The target was a NIPSNAP domain-containing protein from the TACK group, possibly a single domain of it.

Target sequence: MLYIFNFNLKEYKVMEYQKFIKENEKTMVEHAPKGWKYMGTYFYVLGFGPYTAAQFWEISDYADFDTFRNHEDPTWLKLMERSMEFGTPEPTPAWLLREAGDTKITEPKKKP

Starting nanobody, numbered sequentially along the chain: EVQLVESGGGLVQAGGSLRLSCVASGIIFLGIQMAWYRQPPGNERDWVATIFFVFTYYADSVKGRFTVSRDNAKNTLYLQMNSLEPEDTATYYCWDQTLDIWGQGTLVTVSS

Predicted starting complex, target first:
Amino acid sequence: MLYIFNFNLKEYKVMEYQKFIKENEKTMVEHAPKGWKYMGTYFYVLGFGPYTAAQFWEISDYADFDTFRNHEDPTWLKLMERSMEFGTPEPTPAWLLREAGDTKITEPKKKP
Amino acid sequence: EVQLVESGGGLVQAGGSLRLSCVASGIIFLGIQMAWYRQPPGNERDWVATIFFVFTYYADSVKGRFTVSRDNAKNTLYLQMNSLEPEDTATYYCWDQTLDIWGQGTLVTVSS
């Protein structure tokens, strides 16, 4: 399943947030809750959606939300607090997607 | 199926206090980000407070008077409202970010 955390950045904070992610992305992955696979941080192109940015995470099942909620790693919590400081105080909805199984175009295998 | 149910609203005199509760039923998604909103009569729905992990955020109009909290064991979100004013009169809604779902609301009326 793909969990998409949409958010709005405070005015003039896009460059500072990008720098924050660049500097802290590896540490964030190392301290993330078990079962949560970081897939990347993206900025919405102007005029394409109601949000500034999105962060993509891969998870396996609903139990991963309990793991997230109960994650008490001090490094993780400090990064989450710092991350929230870039955002507007009003929250934005997340999206939870599952793959449409057996619908992808299969790529040819590499020939020897 | 997950539902959010608010309770604890009522009529209170200015300067009084109320504690609102929001109980989630069904699969547990409470614990990433939840918020309180309010809709004054004849007006749009306004953001009030957000909780994310142990971090809380408030609209300027309620800061210092309202406190958001949660009990993950009971799947319950709380809003403690102190020093209530007539302008706090509204229907109060809880919201879960992950599910993007709203409760039915609980009416708070503050009389002078």

All structures and binding changes here were computational predictions, not observations.

The first step put arginine in place of the binder's Gly31 in CDR1, and predicted binding was sharply reduced. Glycine had only grazed target Arg69, whereas arginine brought a second positive charge close to it. Repulsion was the likely cause, and the starting design remained the reference.

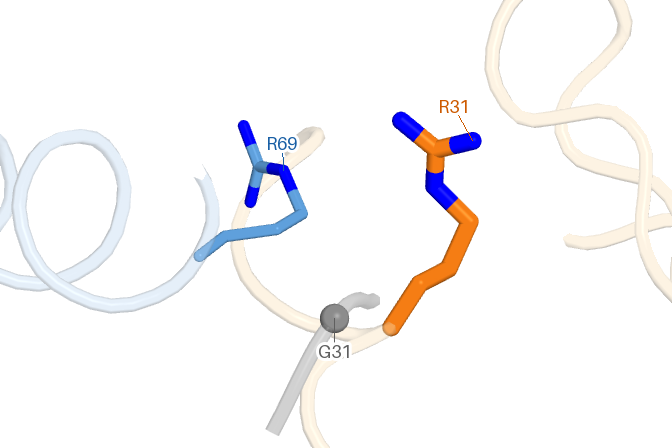
Arginine in place of Gly31 beside target Arg69, with the old side chain gray, the new one orange and target residues blue. The close-ups each come from a single predicted structure, whose polar contacts are dashed; some don't hold up in repeat predictions, and the text doesn't count them.

The variant with serine in place of Gln97 in CDR3 gave a predicted affinity gain and became the reference. Glutamine had packed against target Phe5, Pro93 and Ala94 and hydrogen-bonded to the Thr92 backbone. Serine kept only the existing backbone-to-backbone hydrogen bond with target Ala94. Perhaps a smaller side chain let the two backbones pair with less strain.

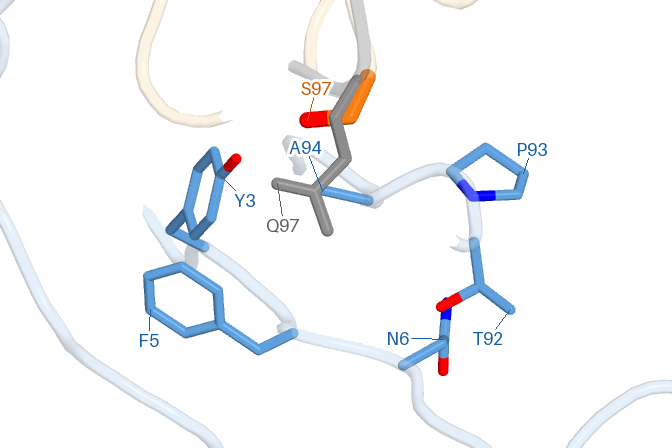
Serine in place of Gln97, with target Phe5, Thr92, Pro93 and Ala94.

For leucine in place of Phe29 with proline in place of Gly31, the bottom line was poorer predicted binding, and the reference stood. Phe29 had packed on target Arg69 and hydrogen-bonded to it through its backbone; leucine lay against target Phe65 instead. Proline, like glycine, hardly reached Arg69. The lost contacts or a stiffer CDR1 could have been responsible.

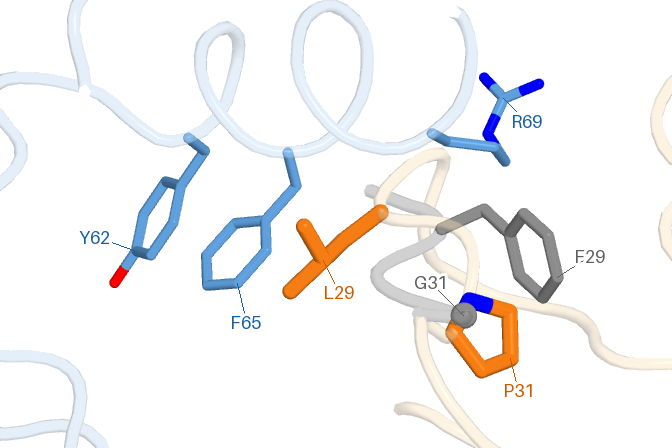
Leucine and proline in place of Phe29 and Gly31, with target Tyr62, Phe65 and Arg69.

Computed binding with threonine in place of Ile28 was essentially unaltered, so the reference stayed. Isoleucine had rested on target Tyr62, while the more polar threonine only brushed target Asp66 and Arg69. That hydrophobic contact appeared dispensable.

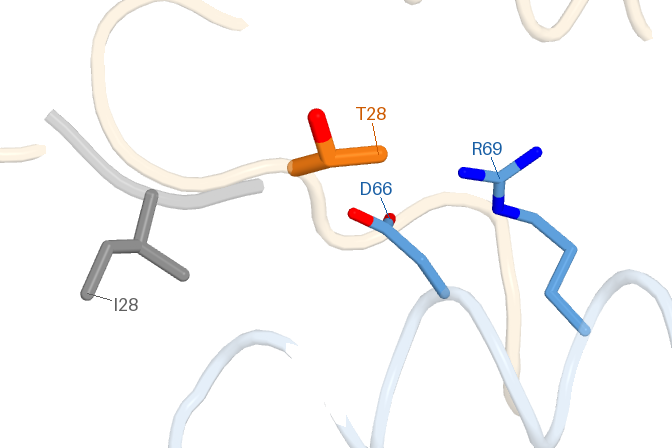
Threonine in place of Ile28 near target Asp66 and Arg69, with the old binder laid onto the new pose.

Leucine in place of both Ile32 and Thr98 was predicted to be neutral and was not kept. Leu32 retained isoleucine's aromatic partners, target Tyr3, Trp36, Phe65 and Phe68, and added Phe5 and Arg69. Leu98 gave up threonine's hydrogen bond to target Tyr3, packing on Phe65 and Leu96. Either both substitutions were tolerated or their effects cancelled.

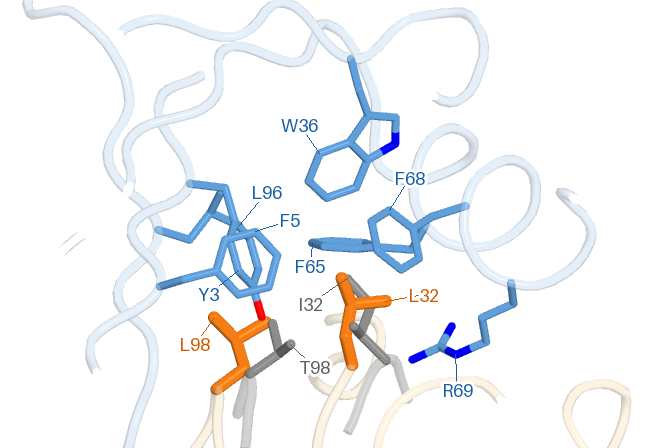
Leucine in place of Ile32 and Thr98, with target Tyr3, Phe5, Trp36, Phe65, Phe68 and Leu96.

With arginine in place of Tyr57 and glutamate in place of Asp100, binding was presumably maintained, and the reference was unchanged. In CDR2, arginine kept tyrosine's contact with target Met84 and also reached Pro89, its long aliphatic stem plausibly standing in for the ring. Glutamate lay on target Pro93 as aspartate had.

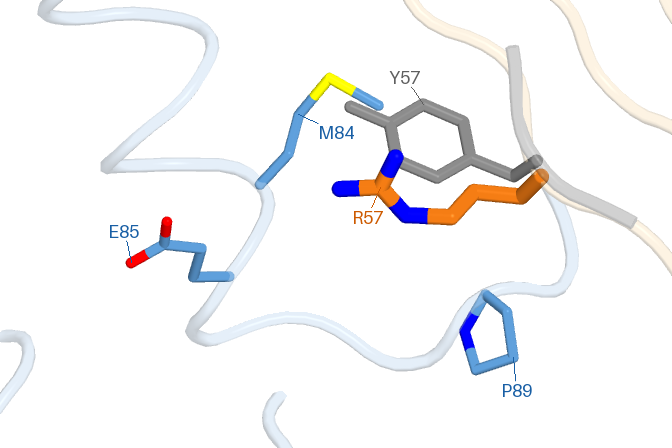
Arginine in place of Tyr57, with target Met84, Glu85 and Pro89.

The variant with phenylalanine in place of Thr50 and alanine in place of Asp100 showed predicted parity and was set aside. Threonine had touched only target Pro91, whereas the ring also covered Met84, Pro89 and Glu90. Alanine lost the contact with target Pro93. Broader packing in CDR2 brought the pair no net benefit.

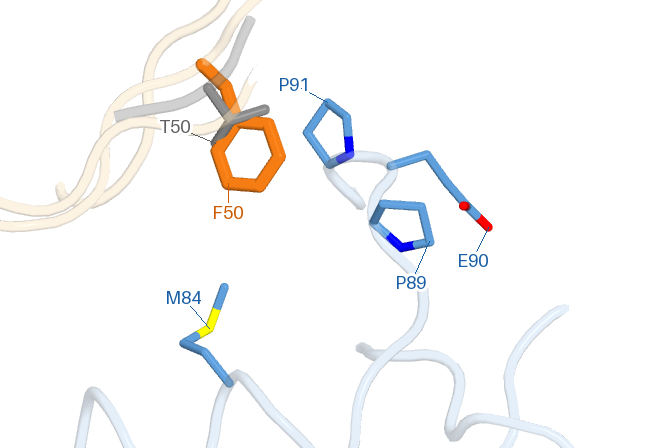
Phenylalanine in place of Thr50, with target Met84, Pro89, Glu90 and Pro91.

Serine in place of Asp100, taken alone, left predicted binding unaffected and the reference as it was. Serine only skimmed target Pro93 and Ala94, so aspartate's charge and its packing on Pro93 seemed to matter little. The hydrogen bond from the binder's framework Tyr37 to target Glu90 also disappeared without evident cost.

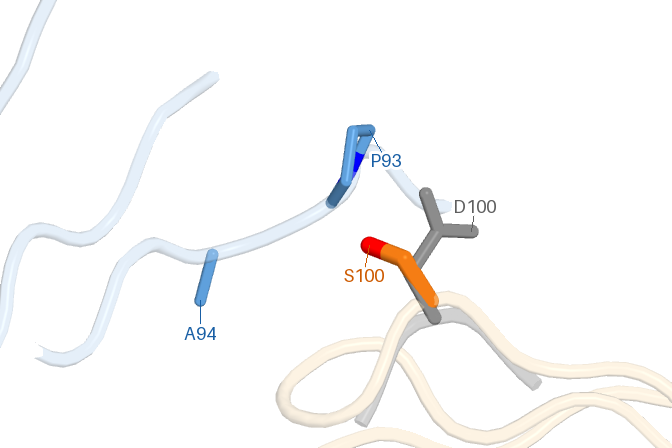
Serine in place of Asp100, with target Pro93 and Ala94.

Computed binding for tyrosine in place of both Ile28 and Ser97 was far weaker, and the pair was dropped. The old residues had contacted target Tyr62 and Ala94, respectively. The variant could not be placed reliably on the target, so contacts offered no explanation, and this step could not apportion blame.

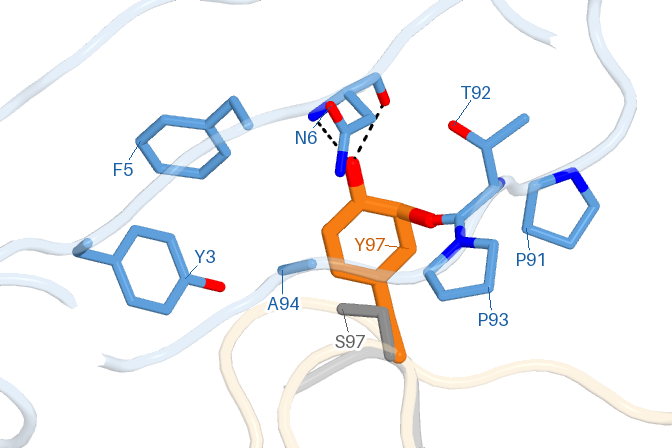
Tyrosine in place of Ser97, with target Asn6 and Pro91 through Ala94.

Leucine in place of Phe55 in CDR2 helped predicted binding, and this design became the reference. Both side chains packed on target Leu77, Met80 and Glu81. Nearby, the binder's Phe53 left target Met80 and gained Arg69 and His71, while the binder's Gln33 hydrogen-bonded to the target's Thr92 backbone. The smaller, aliphatic leucine may have fitted the helix better and let its neighbor resettle.

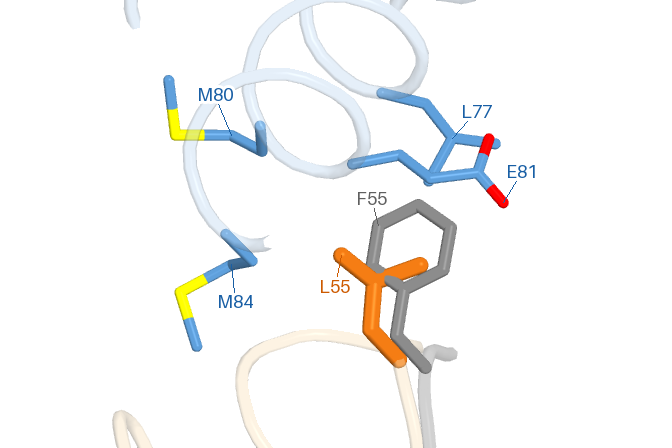
Leucine in place of Phe55, with target Leu77, Met80, Glu81 and Met84.

With tyrosine in place of Ser97 as the only substitution, predicted binding was greatly reduced, and the reference held. Tyrosine preserved the backbone bond with target Ala94, packed along Pro91 through Ala94, and hydrogen-bonded to the Asn6 and Thr92 backbones. However, the binder's Ile32 lost target Phe5, and its Gln33 and Tyr37 lost hydrogen bonds. Despite its many contacts, the ring probably crowded the interface.

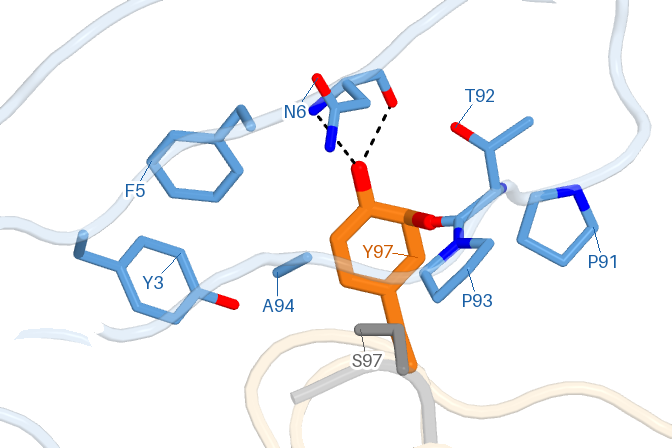
Tyrosine in place of Ser97, with target Phe5, Asn6 and Pro91 through Ala94.

The variant with serine in place of Gly31 and valine in place of Phe53 gave a predicted affinity gain and took over as the reference. Where glycine had scarcely met target Arg69, serine hydrogen-bonded to it through its backbone. The binder's Phe29 did likewise, while its Leu30 lost such a bond. Valine exchanged phenylalanine's contacts with target His71, Trp76 and Leu77 for Phe68, keeping Arg69, and the binder's Val54 reached target Glu72 and Leu77. The two loops may have settled better around Arg69, but neither substitution could be credited alone.

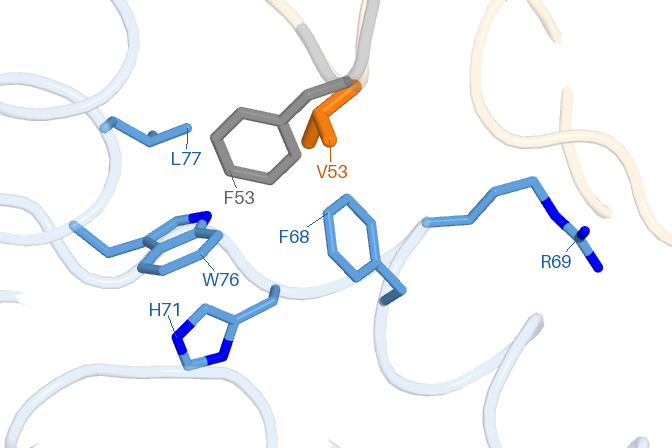
Valine in place of Phe53, with target Phe68, Arg69, His71, Trp76 and Leu77.

For tryptophan in place of Thr50, the bottom line was about the same predicted binding, and it was not adopted. Tryptophan kept the contact with target Pro91, added Met84 and hydrogen-bonded to the Pro89 backbone, while the binder's Gln33 lost Pro91. As with phenylalanine, there seemed to be room for bulk but no reward.

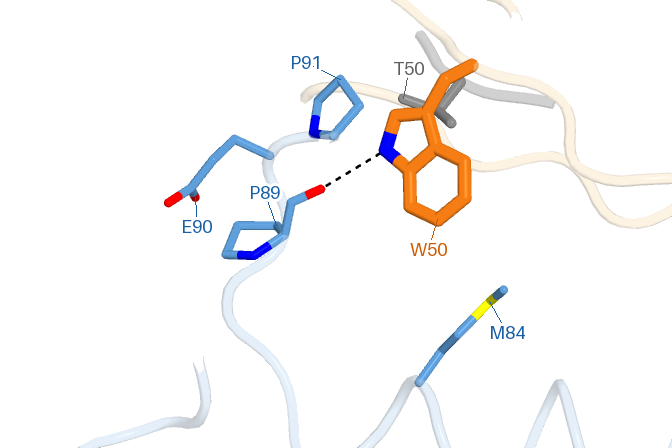
Tryptophan in place of Thr50, with target Met84, Pro89, Glu90 and Pro91.

Computed binding for glycine in place of Ile32 with isoleucine in place of Thr50 was much weaker, leaving the reference intact. Ile32 had nestled among target Tyr3, Phe5, Trp36, Phe65 and Phe68; glycine only just reached Phe68 and Arg69. Ile50 packed on target Pro91 as threonine had. Since position 50 had accepted larger residues, the emptied aromatic pocket was the likelier cause, though it was not tested alone.

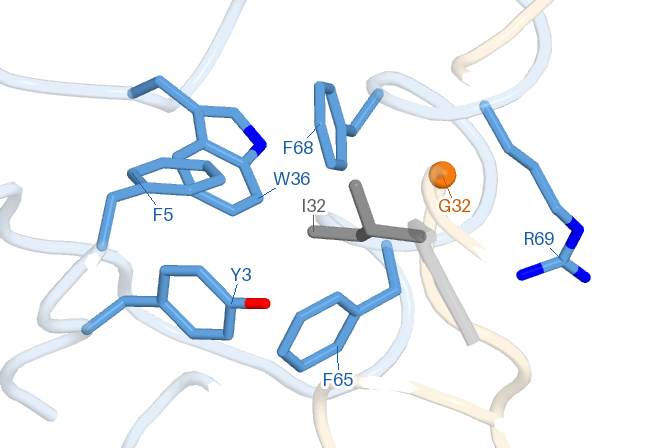
Glycine in place of Ile32, with target Tyr3, Phe5, Trp36, Phe65, Phe68 and Arg69.

Arginine in place of Thr98 badly hurt predicted binding and was discarded. Threonine had packed on and hydrogen-bonded to target Tyr3, but arginine merely grazed Ala94, and the binder's Ser31 lost its bond to target Arg69. Leucine had forfeited the Tyr3 bond in a neutral pair, so a long, charged side chain beside the aromatic pocket was probably the greater problem.

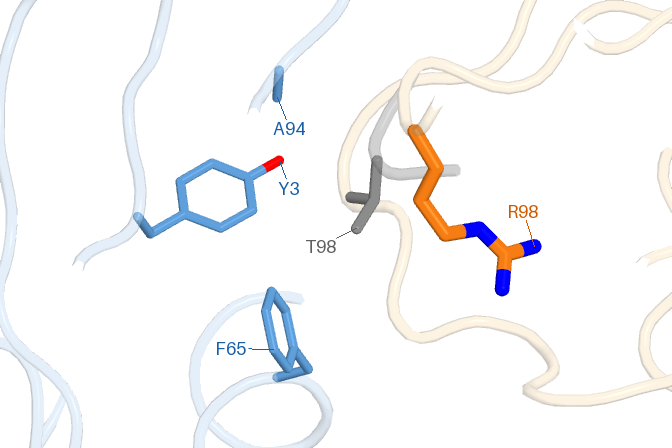
Arginine in place of Thr98, with target Tyr3, Phe65 and Ala94.

With isoleucine in place of Ser97, binding was presumably much reduced, and the reference was retained. Isoleucine kept the backbone bond with target Ala94 and added packing on Pro91 and Pro93. In CDR1, however, the binder's Leu30 lost target Tyr62 and Phe65, and its Ser31 lost the bond to Arg69. As with tyrosine, bulk here seemed to unsettle contacts elsewhere.

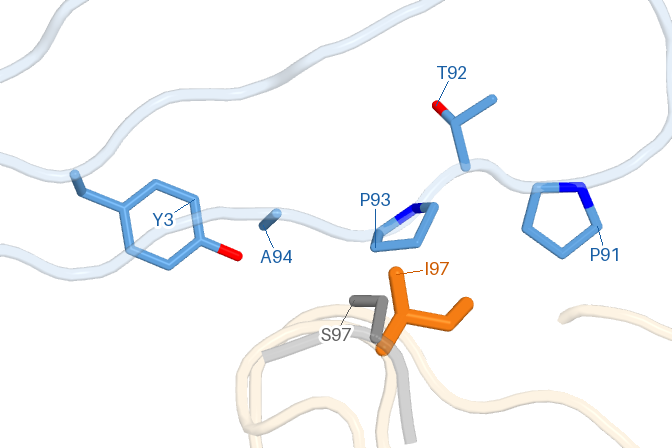
Isoleucine in place of Ser97, with target Tyr3 and Pro91 through Ala94.

The best design carried Ser31, Val53, Leu55 and Ser97. It was predicted to bind far better than the starting nanobody, with a confidently modelled interface.

Final sequence: EVQLVESGGGLVQAGGSLRLSCVASGIIFLSIQMAWYRQPPGNERDWVATIFVVLTYYADSVKGRFTVSRDNAKNTLYLQMNSLEPEDTATYYCWDSTLDIWGQGTLVTVSS

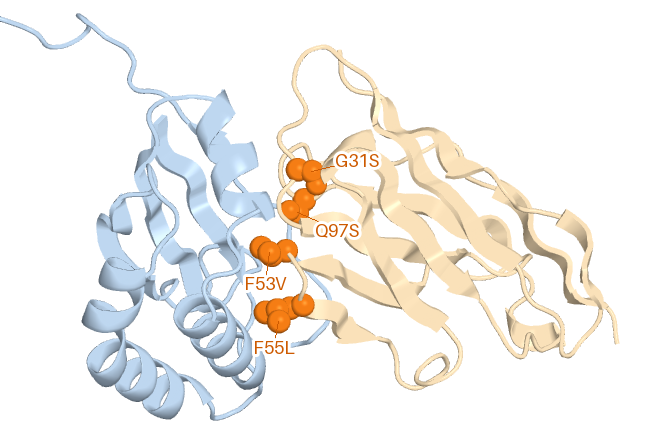
The final complex, with the target pale blue, the binder pale orange and side chains differing from the start as orange spheres.

Overall, the predictions favored a branched hydrophobic residue at binder position 32, filling the pocket of target Tyr3, Phe5, Trp36, Phe65 and Phe68. They favored CDR1 backbone hydrogen bonds to target Arg69, and modest aliphatic side chains against the target's helices: leucine at 55 and, together with Ser31, valine at 53. Along the target's Pro89 to Ala94 loop, the binder's Trp47 and Trp95 supplied packing, though neither was varied. Position 97 did best with a small serine pairing its backbone with target Ala94, and threonine suited 98, beside target Tyr3. Binder positions 50, 57 and 100 appeared permissive. The choices to avoid were arginine at 31 or 98, bulk at 97 and, probably, glycine at 32.